The target is a divalent cation tolerance protein from Trypanosomatidae, or possibly one domain of it: MFSICYVTTPTMKVASSLSKILVQTHQVAACVNIIPSVVSVYQWEGELKEDTECLMMIKTQTSCIKDVVNLVKTNHPYDCPEIISIPMGEGYAPYLDWISRQTCPSSG

The starting binder is a nanobody: DVQLVESGGGLVQPGGSLRLSCAASGRTFSDYAMGWFRQAPGKAREFVVAISWDGITKDAVSLEGRFTISRDNAKNTVYLQINSLRPEDTAVYYCASYRSAPHKALMTEEDYTYWGQGTLVTVSS

Here is the predicted structure of the unmutated complex.
Amino acid sequence: MFSICYVTTPTMKVASSLSKILVQTHQVAACVNIIPSVVSVYQWEGELKEDTECLMMIKTQTSCIKDVVNLVKTNHPYDCPEIISIPMGEGYAPYLDWISRQTCPSSG
Amino acid sequence: DVQLVESGGGLVQPGGSLRLSCAASGRTFSDYAMGWFRQAPGKAREFVVAISWDGITKDAVSLEGRFTISRDNAKNTVYLQINSLRPEDTAVYYCASYRSAPHKALMTEEDYTYWGQGTLVTVSS
Repeated sequence: MFSICYVTTPTMKVASSLSKILVQTHQVAACVNIIPSVVSVYQWEGELKEDTECLMMIKTQTSCIKDVVNLVKTNHPYDCPEIISIPMGEGYAPYLDWISRQTCPSSG
Repeated sequence: DVQLVESGGGLVQPGGSLRLSCAASGRTFSDYAMGWFRQAPGKAREFVVAISWDGITKDAVSLEGRFTISRDNAKNTVYLQINSLRPEDTAVYYCASYRSAPHKALMTEEDYTYWGQGTLVTVSS
């Protein structure tokens, strides 16, 4: 039915550009919330890394997630971008209906 | 570890085409990003084209689409096709790679950890 897709980006500029591609150009997302500052903590090659990044919260139909992943990986500066999705539970029905109307208009 | 050996360089005439190869050895090639960089005499090394582990390509816009990368994971080889060669393409061409990871960008030279020795391409008038 509906899903949230999370994507991290190195900058707000990248997050904004990806959001326009998903929402406006291809209509595979209804809305993207951008959290402008998250700290990514991870180990890489034996070192603890802490990076400041942006987090995109992408709201769409589950049937659009494959297209979201393809568009993000094509337009993301990282060669293996962080793209994960989770299913939505229950929600406010008029808002969920709005998501359906905004996304995947042709082949859906 | 990955070891990279370039081949296919040489002397070519303007307008010609050339295909460079980069053979990778060692571990599974399929989880590595691969790129081509070049360094003309007296200039800084610059990004040419790269391909992600998943086949997404990015190229330097200034090169006007004349440079095409492809990979053959079965042969552990990546290729650079250069078309419409110009004298300013004269440079040592380097194959480079890094193991795919979040936070590593295809166009960022500093993210590449393995480098070949380079192969010289000379475009003579």

Residues are numbered sequentially along each chain, not by an antibody scheme. All structures and effects described here come from computation, and none from experiment.

The site spans a helix bearing target Lys73 and Thr74, the loop that follows through Pro77, Tyr78 and Asp79, and strands carrying Tyr42, Trp44 and Glu53. The nanobody starts with its CDR2 loop against the helix, its CDR3 across the loop and strands, and Ala33 of CDR1 on target Asp79. Each mutant is made from the working design, the best binder predicted so far, and compared with it.

## Mutant 1

Would A105P, in CDR3, be a gain or a loss for binding?

Result: A predicted gain. Binder Ala105 rests on target Pro77, whereas the proline lies against Tyr78. Elsewhere, binder Trp53 gains packing on target Asp79, binder His103 on target Glu53, and binder Lys104 forms a hydrogen bond to target Tyr42. Proline restricts the backbone and may hold CDR3 in a shape that fits. A105P enters the working design.

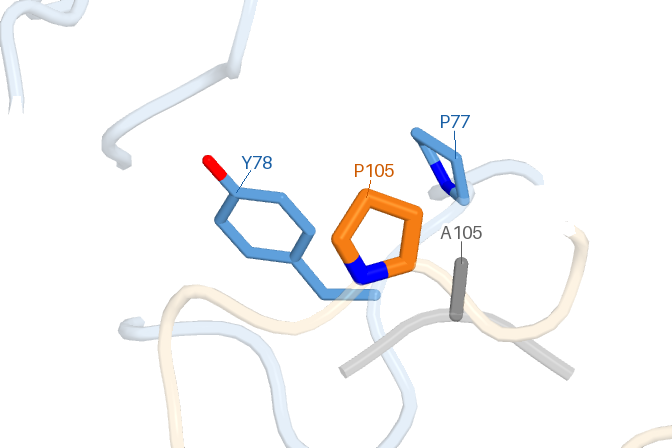
A105P near target Pro77 and Tyr78, with the old side chain gray, the new one orange and target residues blue. Here and below, any dashes link polar atoms that lie close in one sampled model; the text counts only contacts that most of the models share.

## Mutant 2

Would D31K, P102R and E109P together be expected to raise or lower binding?

Result: Lower it, most likely. Binder Pro102 only grazes target Tyr42 and Cys80, while the arginine forms salt bridges with Glu53 and Glu82 and a hydrogen bond to Thr8. However, the contacts just gained by binder His103, Lys104 and Pro105 disappear, which may outweigh the new pairing. Binder positions 31 and 109 have no steady target contact before or after. The working design stays.

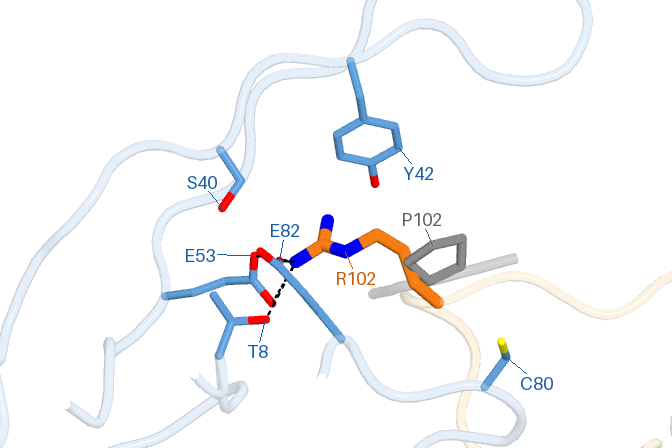
P102R with target Thr8, Tyr42, Glu53 and Glu82.

## Mutant 3

Do A33D, S52A and S100T give the binder better affinity?

Result: No, far poorer predicted affinity, so all are dropped. Binder Ala33 and Ser52 pack on target Asp79, and binder Ser100 hydrogen-bonds to it. The mutant has no reliable modelled complex. An aspartate at 33 could repel Asp79, but any of these mutations might contribute.

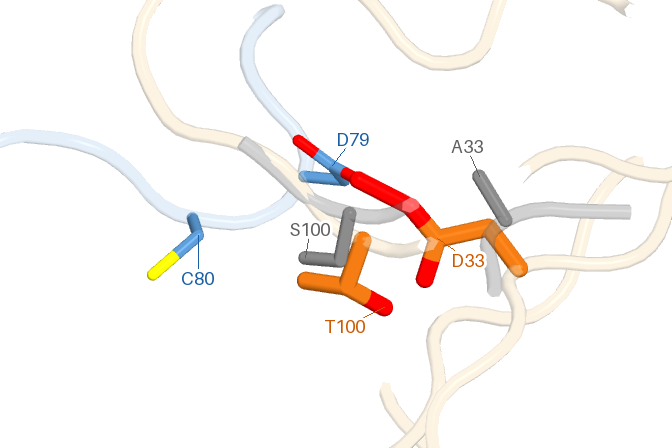
S100T and A33D beside target Asp79 and Cys80.

## Mutant 4

Is the mutant with I56Q, A101V and L106H a tighter or a looser binder?

Result: Much looser, by prediction, and it is discarded. Binder Ile56 packs on target Thr74, binder Ala101 on target Trp44, and binder Leu106 on target Asp79, with a backbone hydrogen bond to Pro77. The mutant cannot be placed with confidence. Polar replacements at 56 and 106, or extra bulk at 101, could spoil this packing.

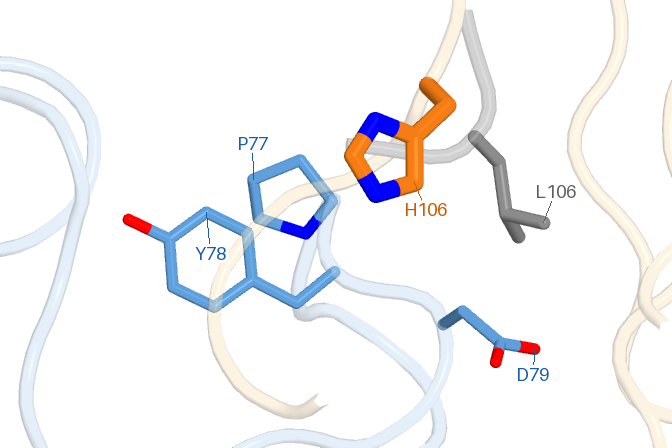
L106H, laid onto the earlier design's pose, near target Pro77, Tyr78 and Asp79.

## Mutant 5

After W53H, P102Y and P105G, how well does the nanobody bind?

Result: Probably far less well than before. Binder Trp53 meets target Asp79 through packing and a backbone hydrogen bond, binder Pro105 packs on target Tyr78, and binder Pro102 sits lightly on the target. No dependable pose emerges. Removing both prolines may leave CDR3 too flexible, though W53H could also matter. Nothing is kept.

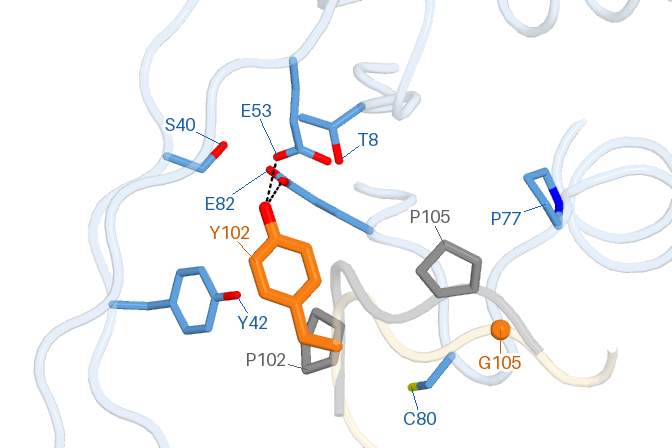
P102Y and P105G with target Tyr42, Glu53, Pro77 and Glu82.

## Mutant 6

Is there any binding benefit from Y98R with H103K?

Result: None; the pair is a predicted liability. Binder Arg98 turns the tyrosine's packing on target Asp79 into a salt bridge. Binder Lys103 keeps the histidine's packing on target Tyr42, Glu53 and Tyr78 and forms salt bridges with Glu53 and Glu82. Yet binder Trp53 and Ser100 lose their hold on target Asp79, even as binder Ala101 gains a backbone hydrogen bond there. The contacts do not clearly explain the loss, and the pair is set aside.

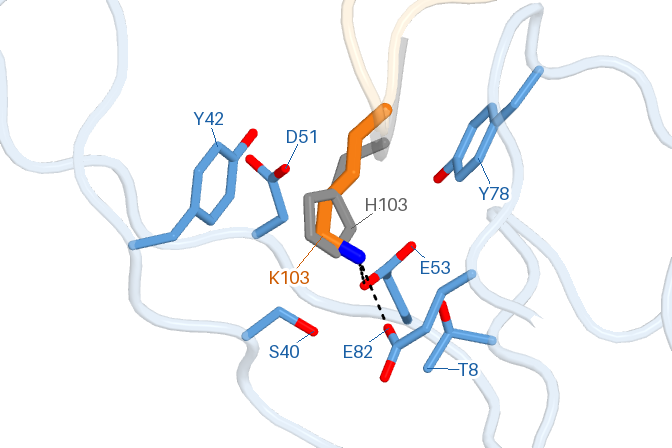
H103K among target Tyr42, Glu53, Tyr78 and Glu82.

## Mutant 7

Would P102R with H103K be a gain or a loss?

Result: A predicted loss, leaving the working design unchanged, and the mutant's pose is uncertain. In separate mutants, binder Arg102 and Lys103 have each reached target Glu53 and Glu82. Side by side in this loop, they may compete for the same acids.

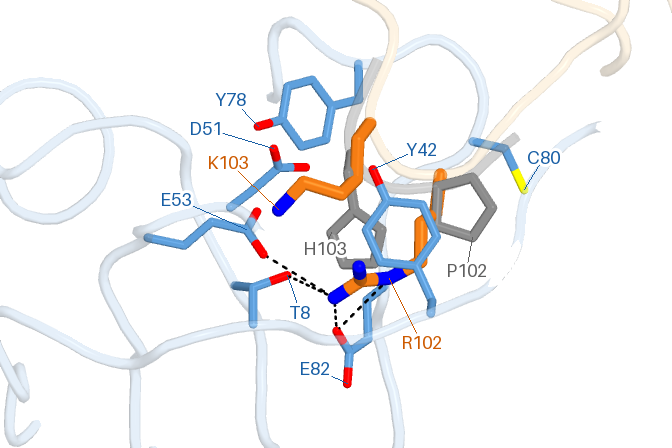
H103K and P102R near target Tyr42, Asp51, Glu53 and Glu82.

## Mutant 8

Would A101S and L106I be expected to raise or lower binding?

Result: Lower it, most likely, so neither is adopted. Serine puts a hydroxyl where binder Ala101 meets target Trp44, and isoleucine shifts the branch point of binder Leu106, which lies on target Asp79. Without a trustworthy pose, the cause remains open.

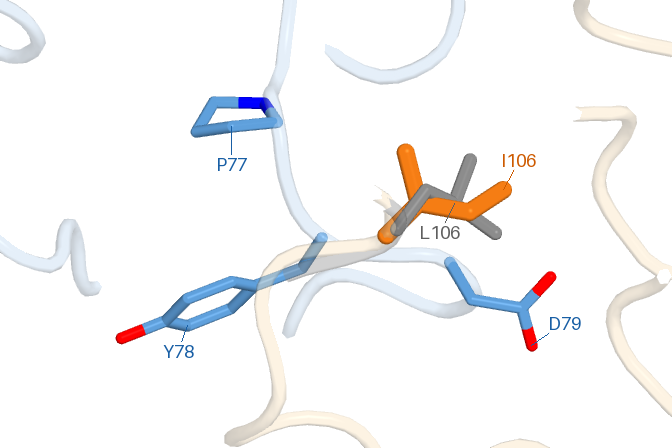
L106I beside target Pro77, Tyr78 and Asp79.

## Mutant 9

Do W53F and Y98R improve affinity for the target?

Result: No, predicted affinity is poorer. Binder Trp53 and Tyr98 both pack on target Asp79, and replacing them yields no convincing complex. Changing both aromatic neighbors at once may unsettle the fit around that aspartate. The working design stands.

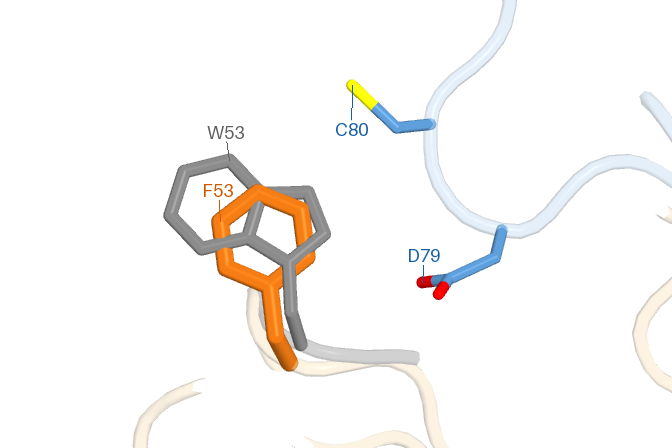
W53F near target Asp79 and Cys80.

## Mutant 10

Is the R99S mutant a tighter or a looser binder?

Result: Looser, as modelled. Binder Arg99 only brushes target Trp44, whereas Ser99 makes a backbone hydrogen bond to it. Binder Tyr98 also gains packing on Trp44, and binder Thr113 a hydrogen bond to target Glu45. These additions do not explain the outcome; losing a positive charge near an acidic surface might. Arg99 stays.

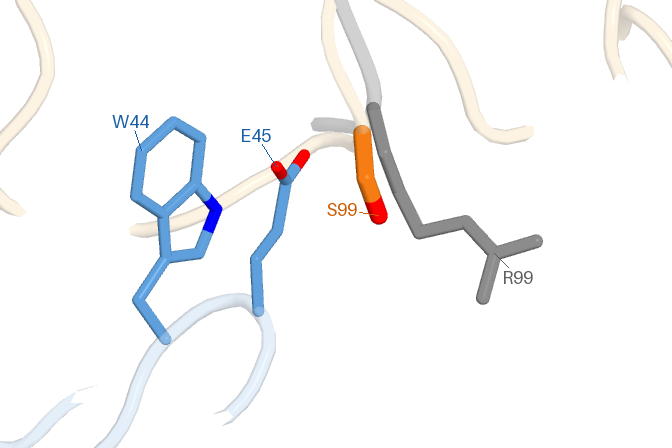
R99S beside target Trp44 and Glu45.

## Mutant 11

After A101G and H103K, how well does the nanobody bind?

Result: Probably better than before. Binder Lys103 retains the histidine's packing, adds target Ser40, and replaces a hydrogen bond to Glu53 with salt bridges to Glu53 and Glu82. Its long chain suits a spot with aromatic walls and acidic partners. Binder Gly101 touches target Trp44 more lightly than alanine does, while binder Pro102 settles onto Tyr42 and Trp44, and binder Lys104 loses its bond to Tyr42.

Since H103K features in losing mutants that retain Ala101, glycine may give the loop room to use the lysine, though neither is tested alone. Both mutations are carried forward.

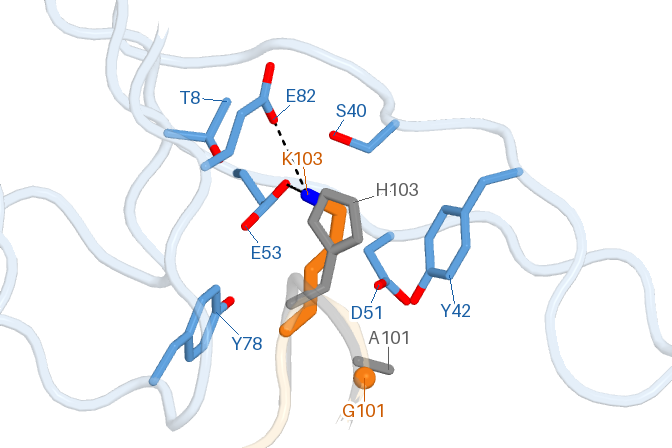
H103K and A101G with target Ser40, Tyr42, Glu53, Tyr78 and Glu82.

## Mutant 12

Is there any binding benefit from D54E, R99N and K103R?

Result: None; they are predicted to be a liability. Binder Glu54 preserves the salt bridge to target Lys73, and binder Arg103 reproduces the lysine's contacts. Binder Asn99 merely skims target Trp44 and Glu45. The contacts offer little explanation, although position 99 again loses its charge. None is retained.

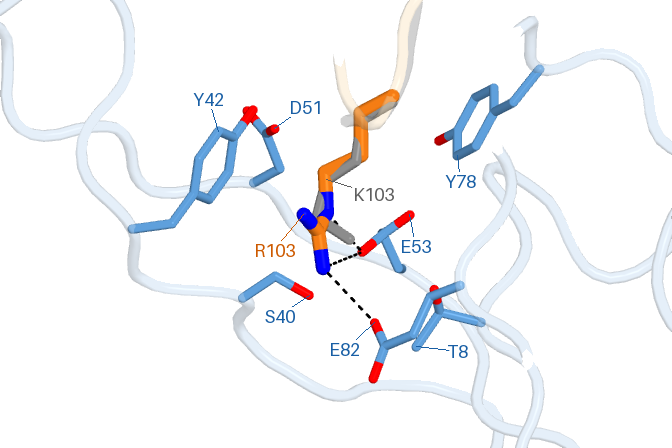
K103R among target Tyr42, Glu53, Tyr78 and Glu82.

## Mutant 13

Would W53V with P102V be a gain or a loss?

Result: A large predicted loss, with no credible pose, so the pair is dropped. Binder Trp53 lies on target Asp79, and binder Pro102 now packs on target Tyr42 and Trp44. Valine offers neither tryptophan's broad face nor proline's backbone constraint, and either change could be costly.

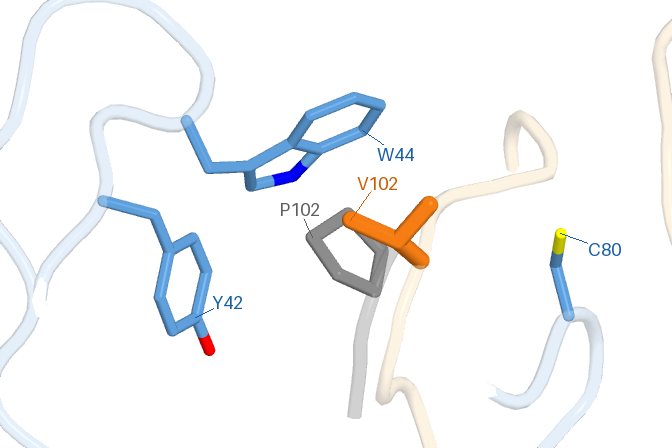
P102V near target Tyr42, Trp44 and Cys80.

## Mutant 14

Would Y98R and P102R be expected to raise or lower binding?

Result: Raise it, most likely. Binder Arg98 replaces packing on target Asp79 with a salt bridge. Binder Arg102 keeps the proline's packing on target Trp44, hydrogen-bonds to Tyr42 and forms a salt bridge with Asp51, despite the nearby positive charge of Lys49. Binder Arg99 also engages target Trp44 and Glu45, while binder Trp53 lets go of target Asp79 and binder Asp54 of target Lys73.

Both mutations have appeared in losing mutants. Here, perhaps helped by Gly101, Arg102 finds its own acid rather than the partners of Lys103. The pair joins the working design.

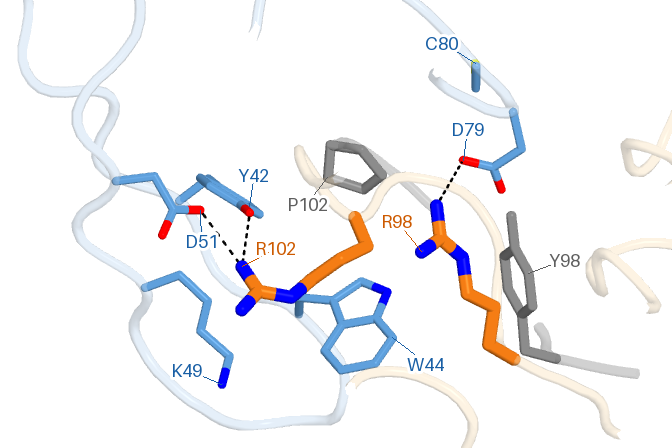
P102R and Y98R with target Tyr42, Trp44, Lys49, Asp51 and Asp79.

## Mutant 15

Do K58Y and R102V give the binder better affinity?

Result: No, far poorer predicted affinity, and both are rejected. Binder Lys58 hydrogen-bonds to the backbone of target Lys73, Thr74 and His76, at the end of the helix, where a positive charge is often favorable. Valine at 102 cannot reproduce the arginine's salt bridge to target Asp51. The mutant's placement is unreliable, and the two effects cannot be separated.

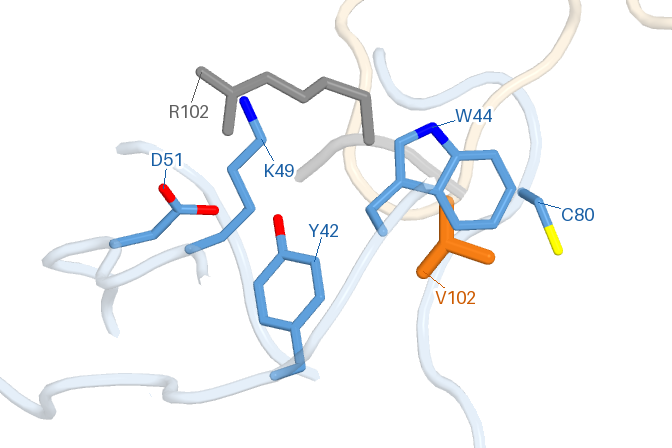
R102V near target Tyr42, Trp44, Lys49 and Asp51.

## Mutant 16

Is the mutant with S52V, L106I and M107T a tighter or a looser binder?

Result: Tighter, by prediction. Binder Val52 packs on target Asp79, as the serine does. Binder Ile106 keeps the backbone hydrogen bond to target Pro77 and the packing on Asp79, but gives up Tyr78. Binder position 107 has no steady target contact either way, and binder Lys58 loses its bond to target Thr74. The contacts do not account for the gain; these branched side chains may steady the loops. All three are carried forward.

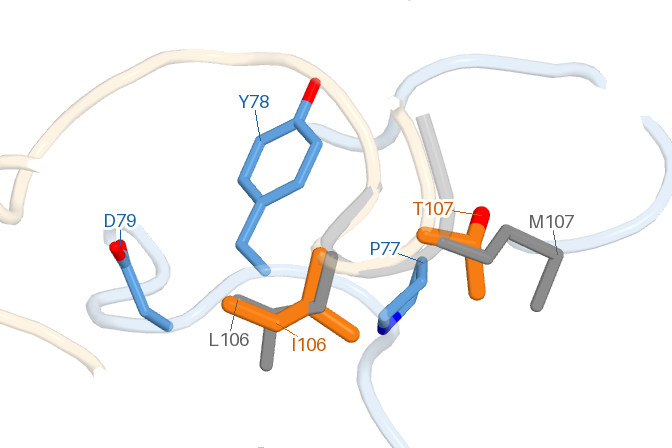
L106I and M107T near target Pro77, Tyr78 and Asp79.

## Mutant 17

After A33R, how well does the nanobody bind?

Result: Probably far less well than before. Binder Ala33 packs on target Asp79, and although arginine offers the opposite charge, no confident complex forms. The earlier mutant containing A33D also falls sharply, which suggests that this position lacks room for a larger, charged residue. Ala33 stays.

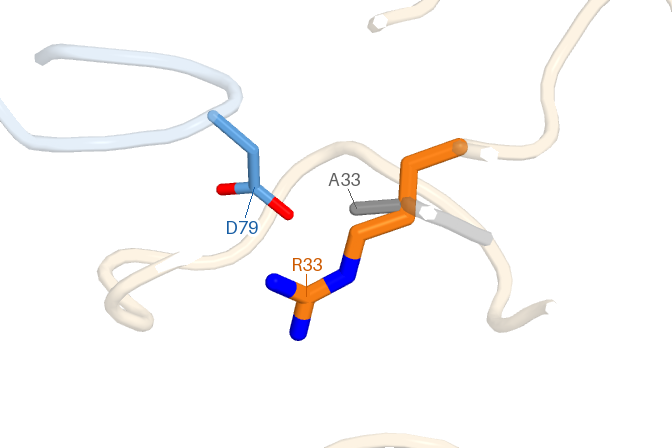
A33R beside target Asp79.

## Mutant 18

Is there any binding benefit from K104R?

Result: No predicted benefit, and no harm. Binder Lys104 now forms a salt bridge with target Asp51, whereas the arginine only grazes Tyr78. That bridge seems dispensable, perhaps because binder Arg102 also pairs with Asp51. The working design keeps lysine.

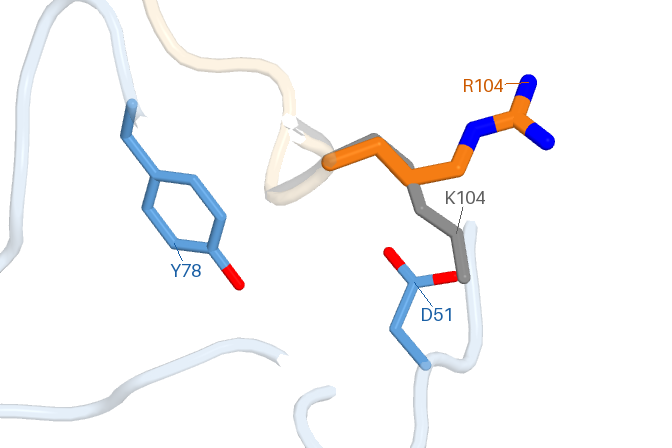
K104R with target Asp51 and Tyr78.

## Mutant 19

Would R98G, K103Q and I106L be a gain or a loss?

Result: A large predicted loss, without a dependable pose. The mutations remove the charges that pair binder Arg98 with target Asp79 and binder Lys103 with target Glu53 and Glu82. Leucine at 106 is tolerated in earlier working designs, so the lost charges are the likelier cause. None is kept.

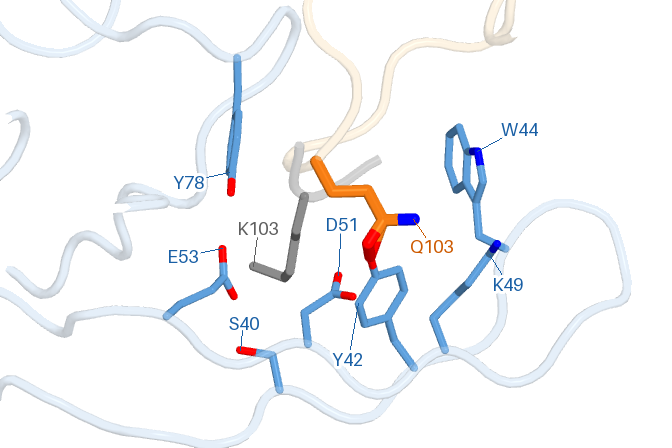
K103Q among target Tyr42, Trp44, Glu53 and Tyr78.

## The resulting design

Mutant 16 is the best overall, with a confidently modelled interface and far better predicted binding than the starting nanobody. It carries S52V, Y98R, A101G, P102R, H103K, A105P, L106I and M107T.

Its sequence is: DVQLVESGGGLVQPGGSLRLSCAASGRTFSDYAMGWFRQAPGKAREFVVAIVWDGITKDAVSLEGRFTISRDNAKNTVYLQINSLRPEDTAVYYCASRRSGRKKPITTEEDYTYWGQGTLVTVSS

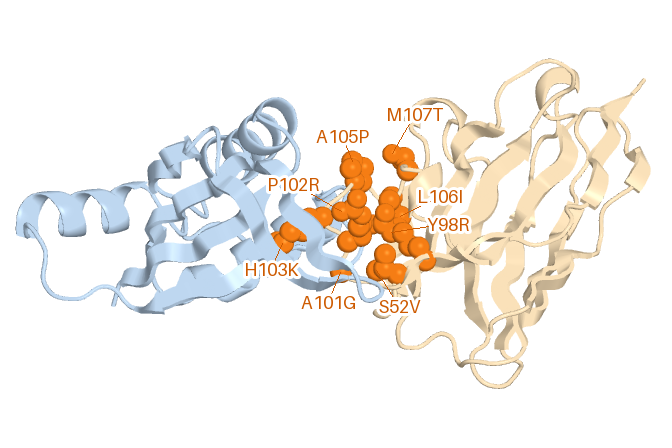
The whole final complex, with the target pale blue, the binder pale orange and side chains that differ from the start as orange spheres.

## What this target wants

The predictions favor a positively charged CDR3 whose long side chains each reach their own acidic partners. Binder Arg98 pairs with target Asp79, Arg99 with Glu45, Arg102 with Asp51, and Lys103 with Glu53 and Glu82. The last three also lie against the target's aromatic rings, Arg99 and Arg102 on Trp44, and Lys103 on Tyr42 and Tyr78. Binder position 104 accepts lysine or arginine.

Loop shape appears to matter alongside charge. Proline at binder position 105 helps on its own, and the new charges at 98, 102 and 103 pay off only in designs with Gly101. Around target Asp79, the models favor a small residue at binder position 33 and compact hydrophobic ones at 52 and 106, while binder Ile56 and Lys58 hold the end of the target helix.

The predictions argue against a larger, charged residue at binder position 33, against removing the charge at 99, and, less certainly, against neutralizing the other basic anchors or directing neighboring ones at the same acids. Most of these preferences come from combined mutations, so they may hold only in a similar loop.